Q: The target is a DYW domain-containing protein from Mesangiospermae: MWCPRCTACLERCVRPPELAAMEQCRIIHGHALVAGFDRNVVVGTALIDAYGKAGHVFDARRVFDENVRLLNVVAWNAMLSGYAQQGDKNSVLELFHLLETRGFSPDEYSFLAVLTAFSNAGLASESEKWIEKMRVRYGLEPGLEHYTCLIGAFGRAGRLEDAEKIAMEMPFEPDAAVWRALLSSSALHGAPDMALRMAHRLLEVNPYDDSAYVIAANGLSASGRWDEVAEMRKMMKDRRVRKEGGRSWIEVKGEVHVFLAGDRNHERAEKIYAKLEELIEECEKLGYVPIWKEMLHKVEEREKTRALWYHSEKLALAFGLVSGTPPGKALRIVNNLRICRDCHESFKYINRVVEREIIMRDVNRYHRIFNGSCTCGDIW

The starting minibinder is: RRRYRRFRRLLARALDDFAENGMDEEGFFELIRIFLFFRFAFDSDDRFGRFRFRYYYDRLFDN

Predicted starting complex, target first:
């Protein structure tokens, strides 16, 4: 029988750019090898960038290593960026030093890759040192993007006042990315008054930005300020700003599958839900507790608890497990929204149960879950 | 969104044409330019996509 989700954009399902790029990257790479163009610096750089952006850093590094004698600084920066997007600061630093040893001149993109890795790791002091290194040692003026990374690093480190000061004192007008970084950090670190200020700044730039409403409301919820949560939701509704529903994609055997919360339309839905129930039980044996239960503000409902556990992220993961993907291969999931706290926590337990690396791309970054922990350090 | 669908179709046609007819090195470079432009023009989740687009355009394709 036909599965409508597998054959057409029945619901106007748009493939996320990461998965579309990966499909096309594999096709282009294969053609380059057959046609003999794999030794071209432009082709190599494009492949390194595409694989790295898709979260396939091993493939990116293989292309890099195979062509290293032909590559220029642009290709080196593409490889640095691939590691940086994975949150792999050690590989970024190692490759940066190798770039210097080989006599290449680091440029604005080289430093952006390093600062991105530091920003994702919340390394505020290291970010400051590298901004100084950029300016003093290399004579390169930091741009808005470099300051945005610096702000992000301070924000993730919980140094919120310093992050705001940098945003106000840098020689650029803050854009939406800067305000969103400050908003996210404020919400993450329990500073709801700052989060509200940053949300207002973001809405001045884009009155219909749904992330401003959602992130601020999440921060208010975490602080127990439920009246203000209701106010934010009312404002969002009054302005007709819709929160985009959560979707998760996974590619298995060359085919992209999409899942919504509670989705039972997939041809293998029975197997997917059965697997998820098994995983939930195994995770509970390891000590997993649903995060919403620990907020202490709600009344328990068994049916709502199970609906929460069937989020699109978990459905996609369960599908990857039941679809015969090889053991030892990472499970790669793409989300259109930030991964929720419960899914993030449960994925760490699931990783321990099934002993498979999980790579999740949410709206903000890659989360690589291996050995029961995430490369984000639980800061996202 | 309309630009994303238009460029997606362009890239798909170019890939199909390449797969069926082959192409010389110059045609393959044009395919790579379309591929990179498509990725950077529609990577809205990457807050530095405009920076990367400008960087690659200036350093990789400005010859």
């Amino acid at each position: 029988m036909w599965c409508p989700r597998c054959t057409a954009c029945l619901e106007r399902c748009v493939r996320p750019p990461e998965l579309a790029a990966m499909e096309q990257c594999r096709i282009i790479h294969g053609h380059a090898l057959v046609a003999g163009f794999d030794r071209n610096v432009v082709v190599g750089t494009a492949l390194i960038d595409a694989y790295g952006k898709a979260g396939h850093v091993f493939d990116a590094r293989r292309v890099f290593d195979e062509n290293v004698r032909l590559l220029n600084v642009v290709a080196w920066n593409a490889m640095l960026s691939g590691y940086a997007q994975q949150g792999d600061k050690n590989s970024v630093l190692e490759l940066f030093h190798l770039l210097e040893t080989r006599g290449f001149s680091p440029d604005e993109y080289s430093f952006l890759a390093v600062l991105t890795a530091f920003s994702n790791a919340g390394l505020a002091s290291e970010s400051e040192k590298w901004i100084e290194k950029m300016r003093v040692r290399y004579g390169l003026e930091p741009g808005l993007e470099h300051y945005t990374c610096l702000i992000g690093a301070f924000g993730r480190a919980g140094r919120l006042e310093d992050a705001e000061k940098i945003a106000m004192e840098m020689p650029f007008e803050p854009d939406a990315a800067v305000w969103r970084a400050l908003l996210s950090s404020s919400a993450l670190h329990g500073a709801p008054d700052m989060a509200l200020r940053m949300a207002h700044r973001l809405l001045e730039v884009n009155p219909y930005d749904d992330s401003a409403y959602v992130i601020a409301a999440n921060g208010l919820s975490a602080s127990g300020r439920w009246d203000e949560v209701a106010e934010m939701r009312k404002m969002m509704k009054d302005r007709r700003v819709r929160k985009e529903g959560g979707r998760s994609w996974i590619e298995v055997k060359g085919e992209v599958h999409v899942f919504l919360a509670g989705d039972r339309n997939h041809e293998r839905a029975e197997k997917i839900y059965a697997k998820l129930e098994e995983l939930i039980e195994e995770c509970e044996k390891l000590g997993y507790v649903p995060i919403w239960k620990e907020m202490l503000h709600k009344v328990e409902e068994r049916e709502k608890t199970r609906a929460l556990w069937y989020h699109s992220e978990k459905l996609a993961l369960a599908f990857g497990l039941v679809s015969g993907t090889p053991p030892g291969k990472a499970l790669r999931i793409v989300n259109n929204l930030r991964i929720c706290r419960d899914c993030h926590e449960s994925f760490k337990y699931i990783n321990r149960v099934v002993e498979r690396e999980i790579i999740m791309r949410d709206v903000n970054r890659y989360h690589r879950i291996f050995n029961g922990s995430c490369t984000c350090g639980d800061i996202w | 969104r309309r630009r994303y669908r238009r460029f997606r179709r362009l890239l798909a046609r170019a890939l199909d044409d390449f797969a069926e007819n082959g192409m010389d090195e110059e045609g393959f470079f044009e395919l790579i330019r379309i591929f990179l432009f498509f990725r950077f023009a529609f990577d809205s989740d990457d807050r530095f996509g405009r920076f990367r687009f400008r960087y690659y355009y200036d350093r990789l394709f400005d010859n």

A: All structures and effects here come from comparing computed models, not from measurements.

Q: Is the R59→E version a better binder than the starting design?

A: No, it is predicted to be poorer. In binder helix 3, R59 forms salt bridges with target D107 and E108. Glutamate probably repels that acidic pair, though the variant cannot be placed reliably. R59 stays.

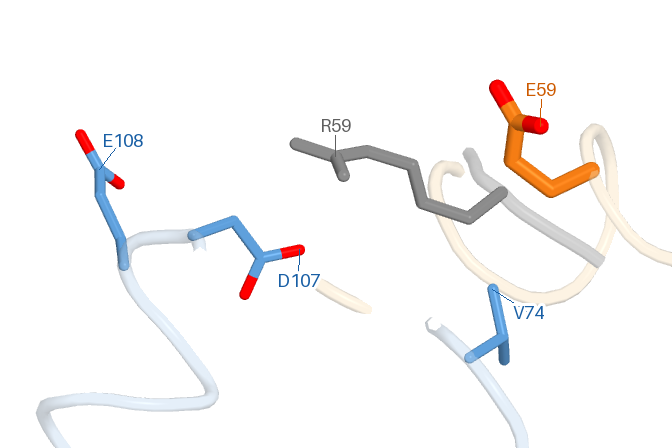
R59→E near target V74, D107 and E108, with the old side chain gray, the new one orange and target residues blue. The close-ups each come from a single predicted structure, whose polar contacts are dashed; some don't hold up in repeat predictions, and the text doesn't count them.

Q: How does F29→W/F61→L affect the bound state?

A: Its predicted stability is essentially unaltered. In helix 2, W29 keeps phenylalanine's contact with target N40 and adds V42 and V43, while the smaller L61 in helix 3 loses most of its packing on target V42. Gain and loss may cancel, and neither substitution is kept.

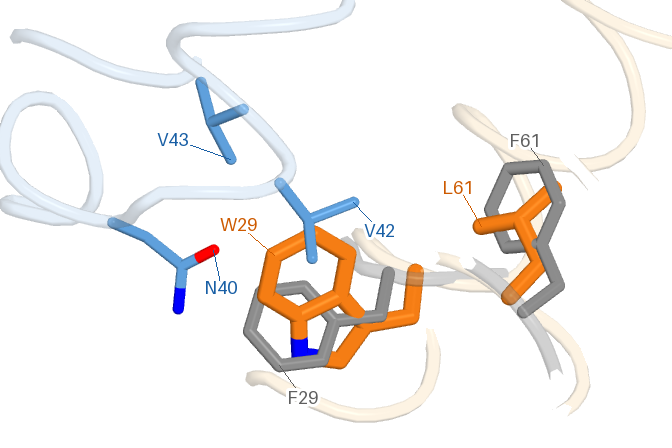
F29→W/F61→L beside target N40, V42 and V43.

Q: Is D24→I/F48→S/F51→M tighter or looser?

A: Looser, by prediction, and it is dropped. The binder's loop residue D24 only grazes target F37, but F48 and F51 in helix 3 cover a patch including target Y109, L112 and E145. Losing both rings plausibly hurts, though no dependable pose emerges and the substitutions cannot be separated.

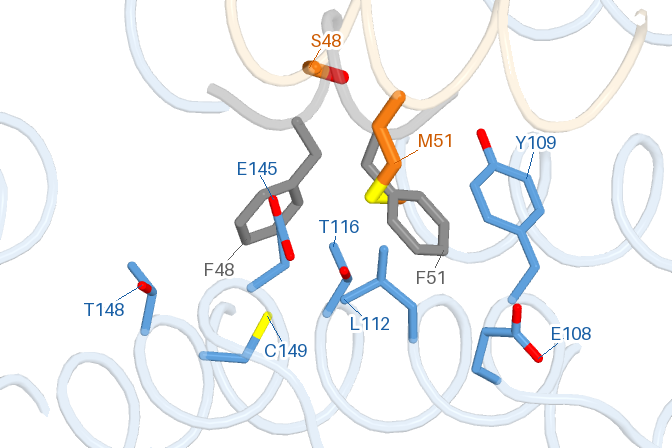
F48→S/F51→M among target Y109, L112, E145, T148 and C149.

Q: Should F28→M bind worse?

A: No, it is expected to bind better and becomes the working design. This helix 2 position keeps target A32, F37 and V43 while trading I28 for H31. Binder L15 and M23 also reach H31, although some other contacts disappear. Flexible methionine may fit this surface more easily than a rigid ring.

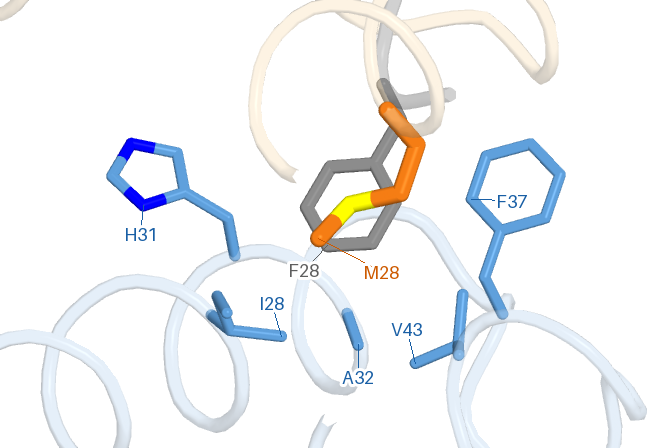
F28→M among target I28, H31, A32, F37 and V43.

Q: How does R47→Q/R52→W stack up against the working design?

A: Roughly level in predicted binding, so it is not kept. In helix 3, Q47 retains a hydrogen bond to target T148 but loses the salt bridge to D175. W52 removes a positive charge near target K53 and adds packing on N77 and S81, perhaps compensating.

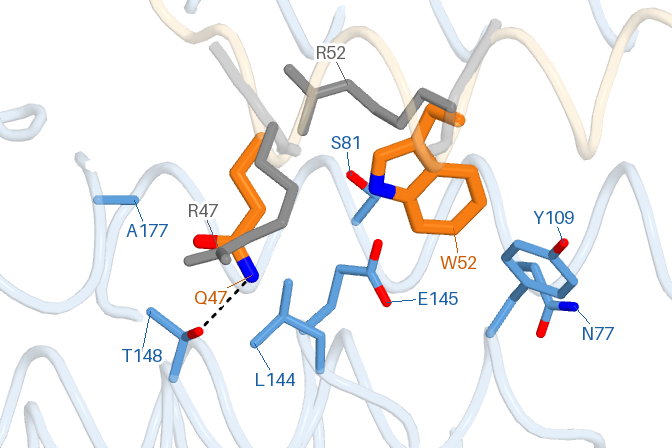
R47→Q/R52→W with target N77, S81, Y109, E145 and T148.

Q: Does F35→L/F61→Y make a better binder?

A: No, the modelled binding is poorer, and both phenylalanines stay. In helix 2, L35 keeps target I28 and gains A50 but loses Q24 and I27. Y61 still rests on target V42. The binder shifts, and its R39 loses a salt bridge to target D49. Leucine may underfill the site, but this step does not isolate it.

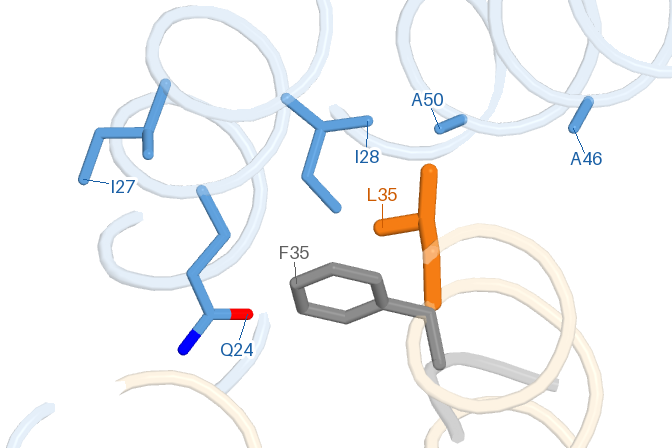
F35→L near target Q24, I27, I28 and A50.

Q: What does M23→G/F40→Y/F42→I do to the bound state?

A: It is predicted to be stabilised, and all three carry forward. In helix 2, F40 has no lasting contact, whereas Y40, with its added hydroxyl, hydrogen-bonds to target D49 and lies against K53. Loop residue G23 gives up packing on target H31 and A35, which binder F18 takes over. I42 loses a faint contact with target P17. No single substitution can be credited.

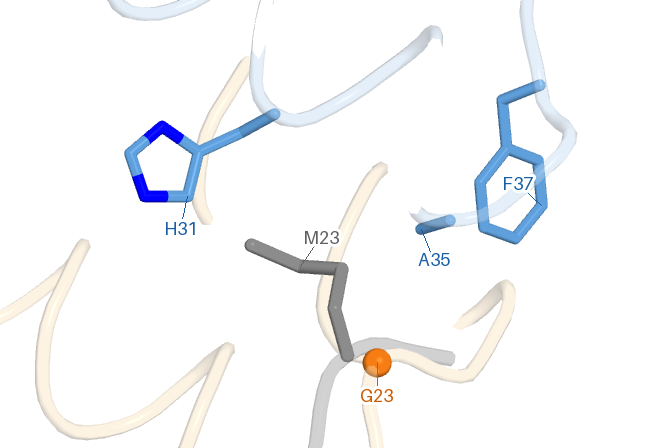
M23→G beside target H31, A35 and F37.

Q: Does L36→D bind more tightly or more loosely?

A: Far more loosely in the prediction, so L36 stays. This helix 2 leucine just brushes target D49. Aspartate would likely put two negative charges together, though there is no trustworthy pose to confirm it.

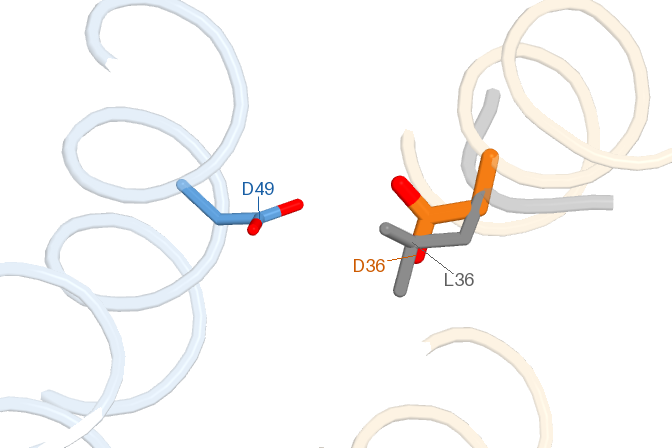
L36→D beside target D49.

Q: Should D43→N/F51→S bind worse than the working design?

A: Yes, worse binding is predicted, and it is discarded. Position 43 in helix 2 makes little contact either way. Binder F51 lies against target E108, Y109, L112 and E145, while serine scarcely reaches Y109, so lost packing is the likelier cause.

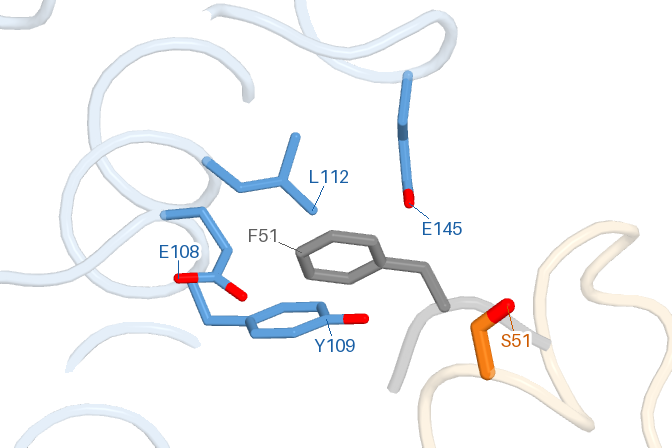
F51→S among target E108, Y109, L112 and E145.

Q: How does Y4→L/L36→Q/Y55→E compare?

A: Far behind on predicted binding, so it is set aside. Y4 in helix 1 contacts target A20. Y55 in helix 3 sits against target V74, E108 and Y109 and hydrogen-bonds to N77 and D107. Glutamate probably suits this acidic neighbourhood badly, but the variant has no reliable placement, and L4 or the polar Q36 may contribute.

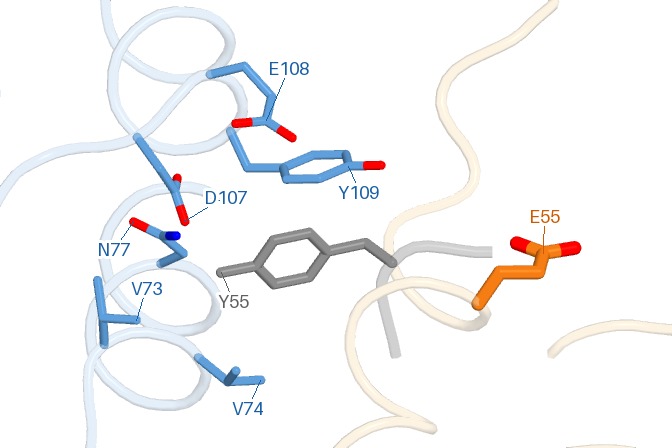
Y55→E near target V74, N77, D107, E108 and Y109.

Q: Is the F18→Y/F51→Y version a better binder?

A: Yes, by prediction, and it becomes the working design. Y18 in helix 1 keeps target H31 but loses A35. Y51 keeps target Y109, L112 and E145 but loses E108. Elsewhere, binder E25 gains a hydrogen bond to target N40. Neither new hydroxyl shows one to the target, so the contacts do not clearly explain the gain.

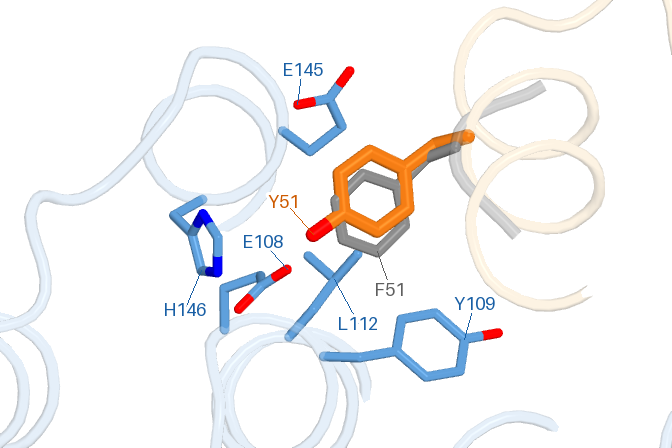
F51→Y among target Y109, L112, E145 and H146.

Q: What is the impact of F38→M/Y56→N on the bound state?

A: It is predicted to be strongly destabilised, and neither is kept. F38 in helix 2 covers target A20 and A21. Y56 in helix 3 hydrogen-bonds to target D49 and nestles against V74, A78 and Y109. Lost nonpolar surface at either position could be responsible, but the variant's pose is uncertain.

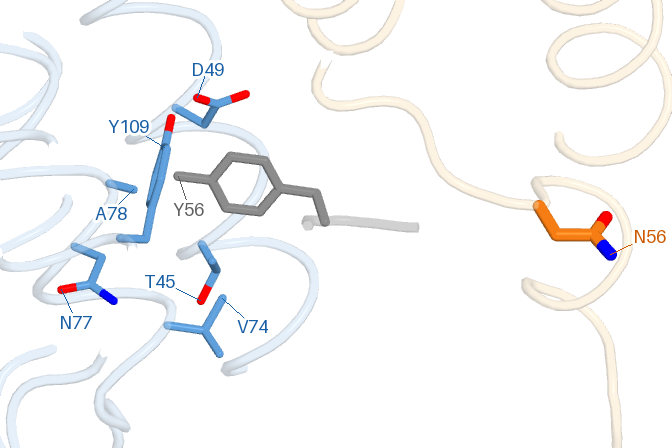
Y56→N, laid onto the earlier design's pose, with target D49, V74, A78 and Y109.

Q: Is F29→L/Y56→L tighter or looser?

A: Tighter, as modelled, and both are kept. L29 holds target V42 but loses N40. L56 still meets target D49, without tyrosine's hydrogen bond or wider packing. The direct contacts therefore do not explain the gain. Adjustments elsewhere may help, as binder D43 gains a salt bridge to target K53 and binder F35 reaches target C25.

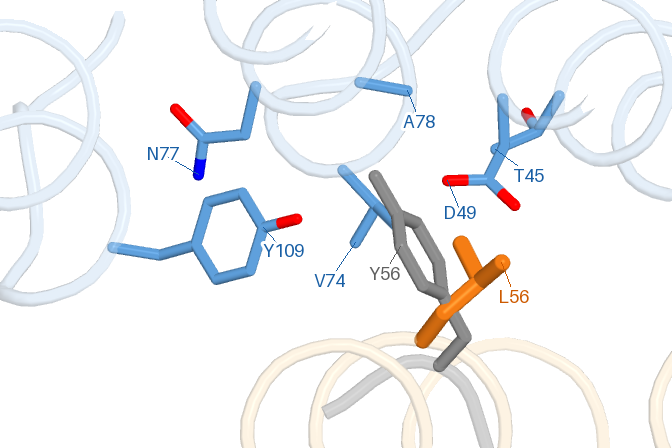
Y56→L near target T45, D49, V74 and Y109.

Q: Which design is best overall?

A: The one carrying F18→Y/M23→G/F28→M/F29→L/F40→Y/F42→I/F51→Y/Y56→L, predicted to bind far better than the start, with a confidently modelled interface: RRRYRRFRRLLARALDDYAENGGDEEGMLELIRIFLFFRYAIDSDDRFGRYRFRYLYDRLFDN

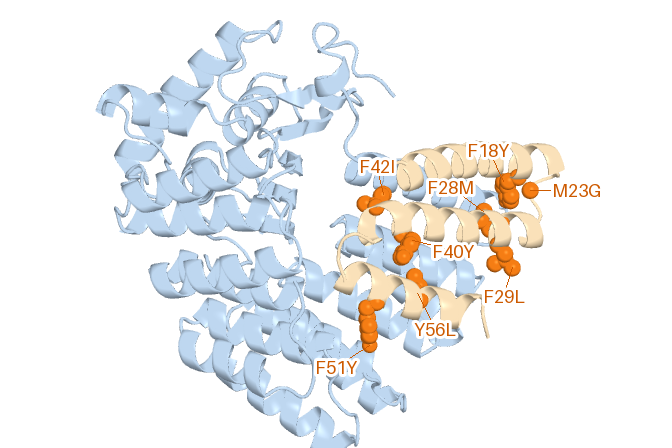
The final complex, with the target pale blue, the binder pale orange and side chains that differ from the start as orange spheres.

Q: What does this target want from a binder?

A: In binder helix 2, the predictions favor methionine at 28 against target H31, A32 and F37. Evidence from combined substitutions also favors phenylalanine at 35, tyrosine at 40, and aromatic rings at 48, 51 and 55 in helix 3, around target Y109, L112 and E145. Binder position 56 need not be aromatic, and leucine appears more suitable there than asparagine.

They favor arginine over glutamate at binder 59, although its starting salt bridges are absent from the final model. They disfavor acidic side chains at binder 36 near target D49, and at binder 59 and probably 55 near target D107 and E108. Small polar replacements for the binder's rings at 48 and 51 also look best avoided.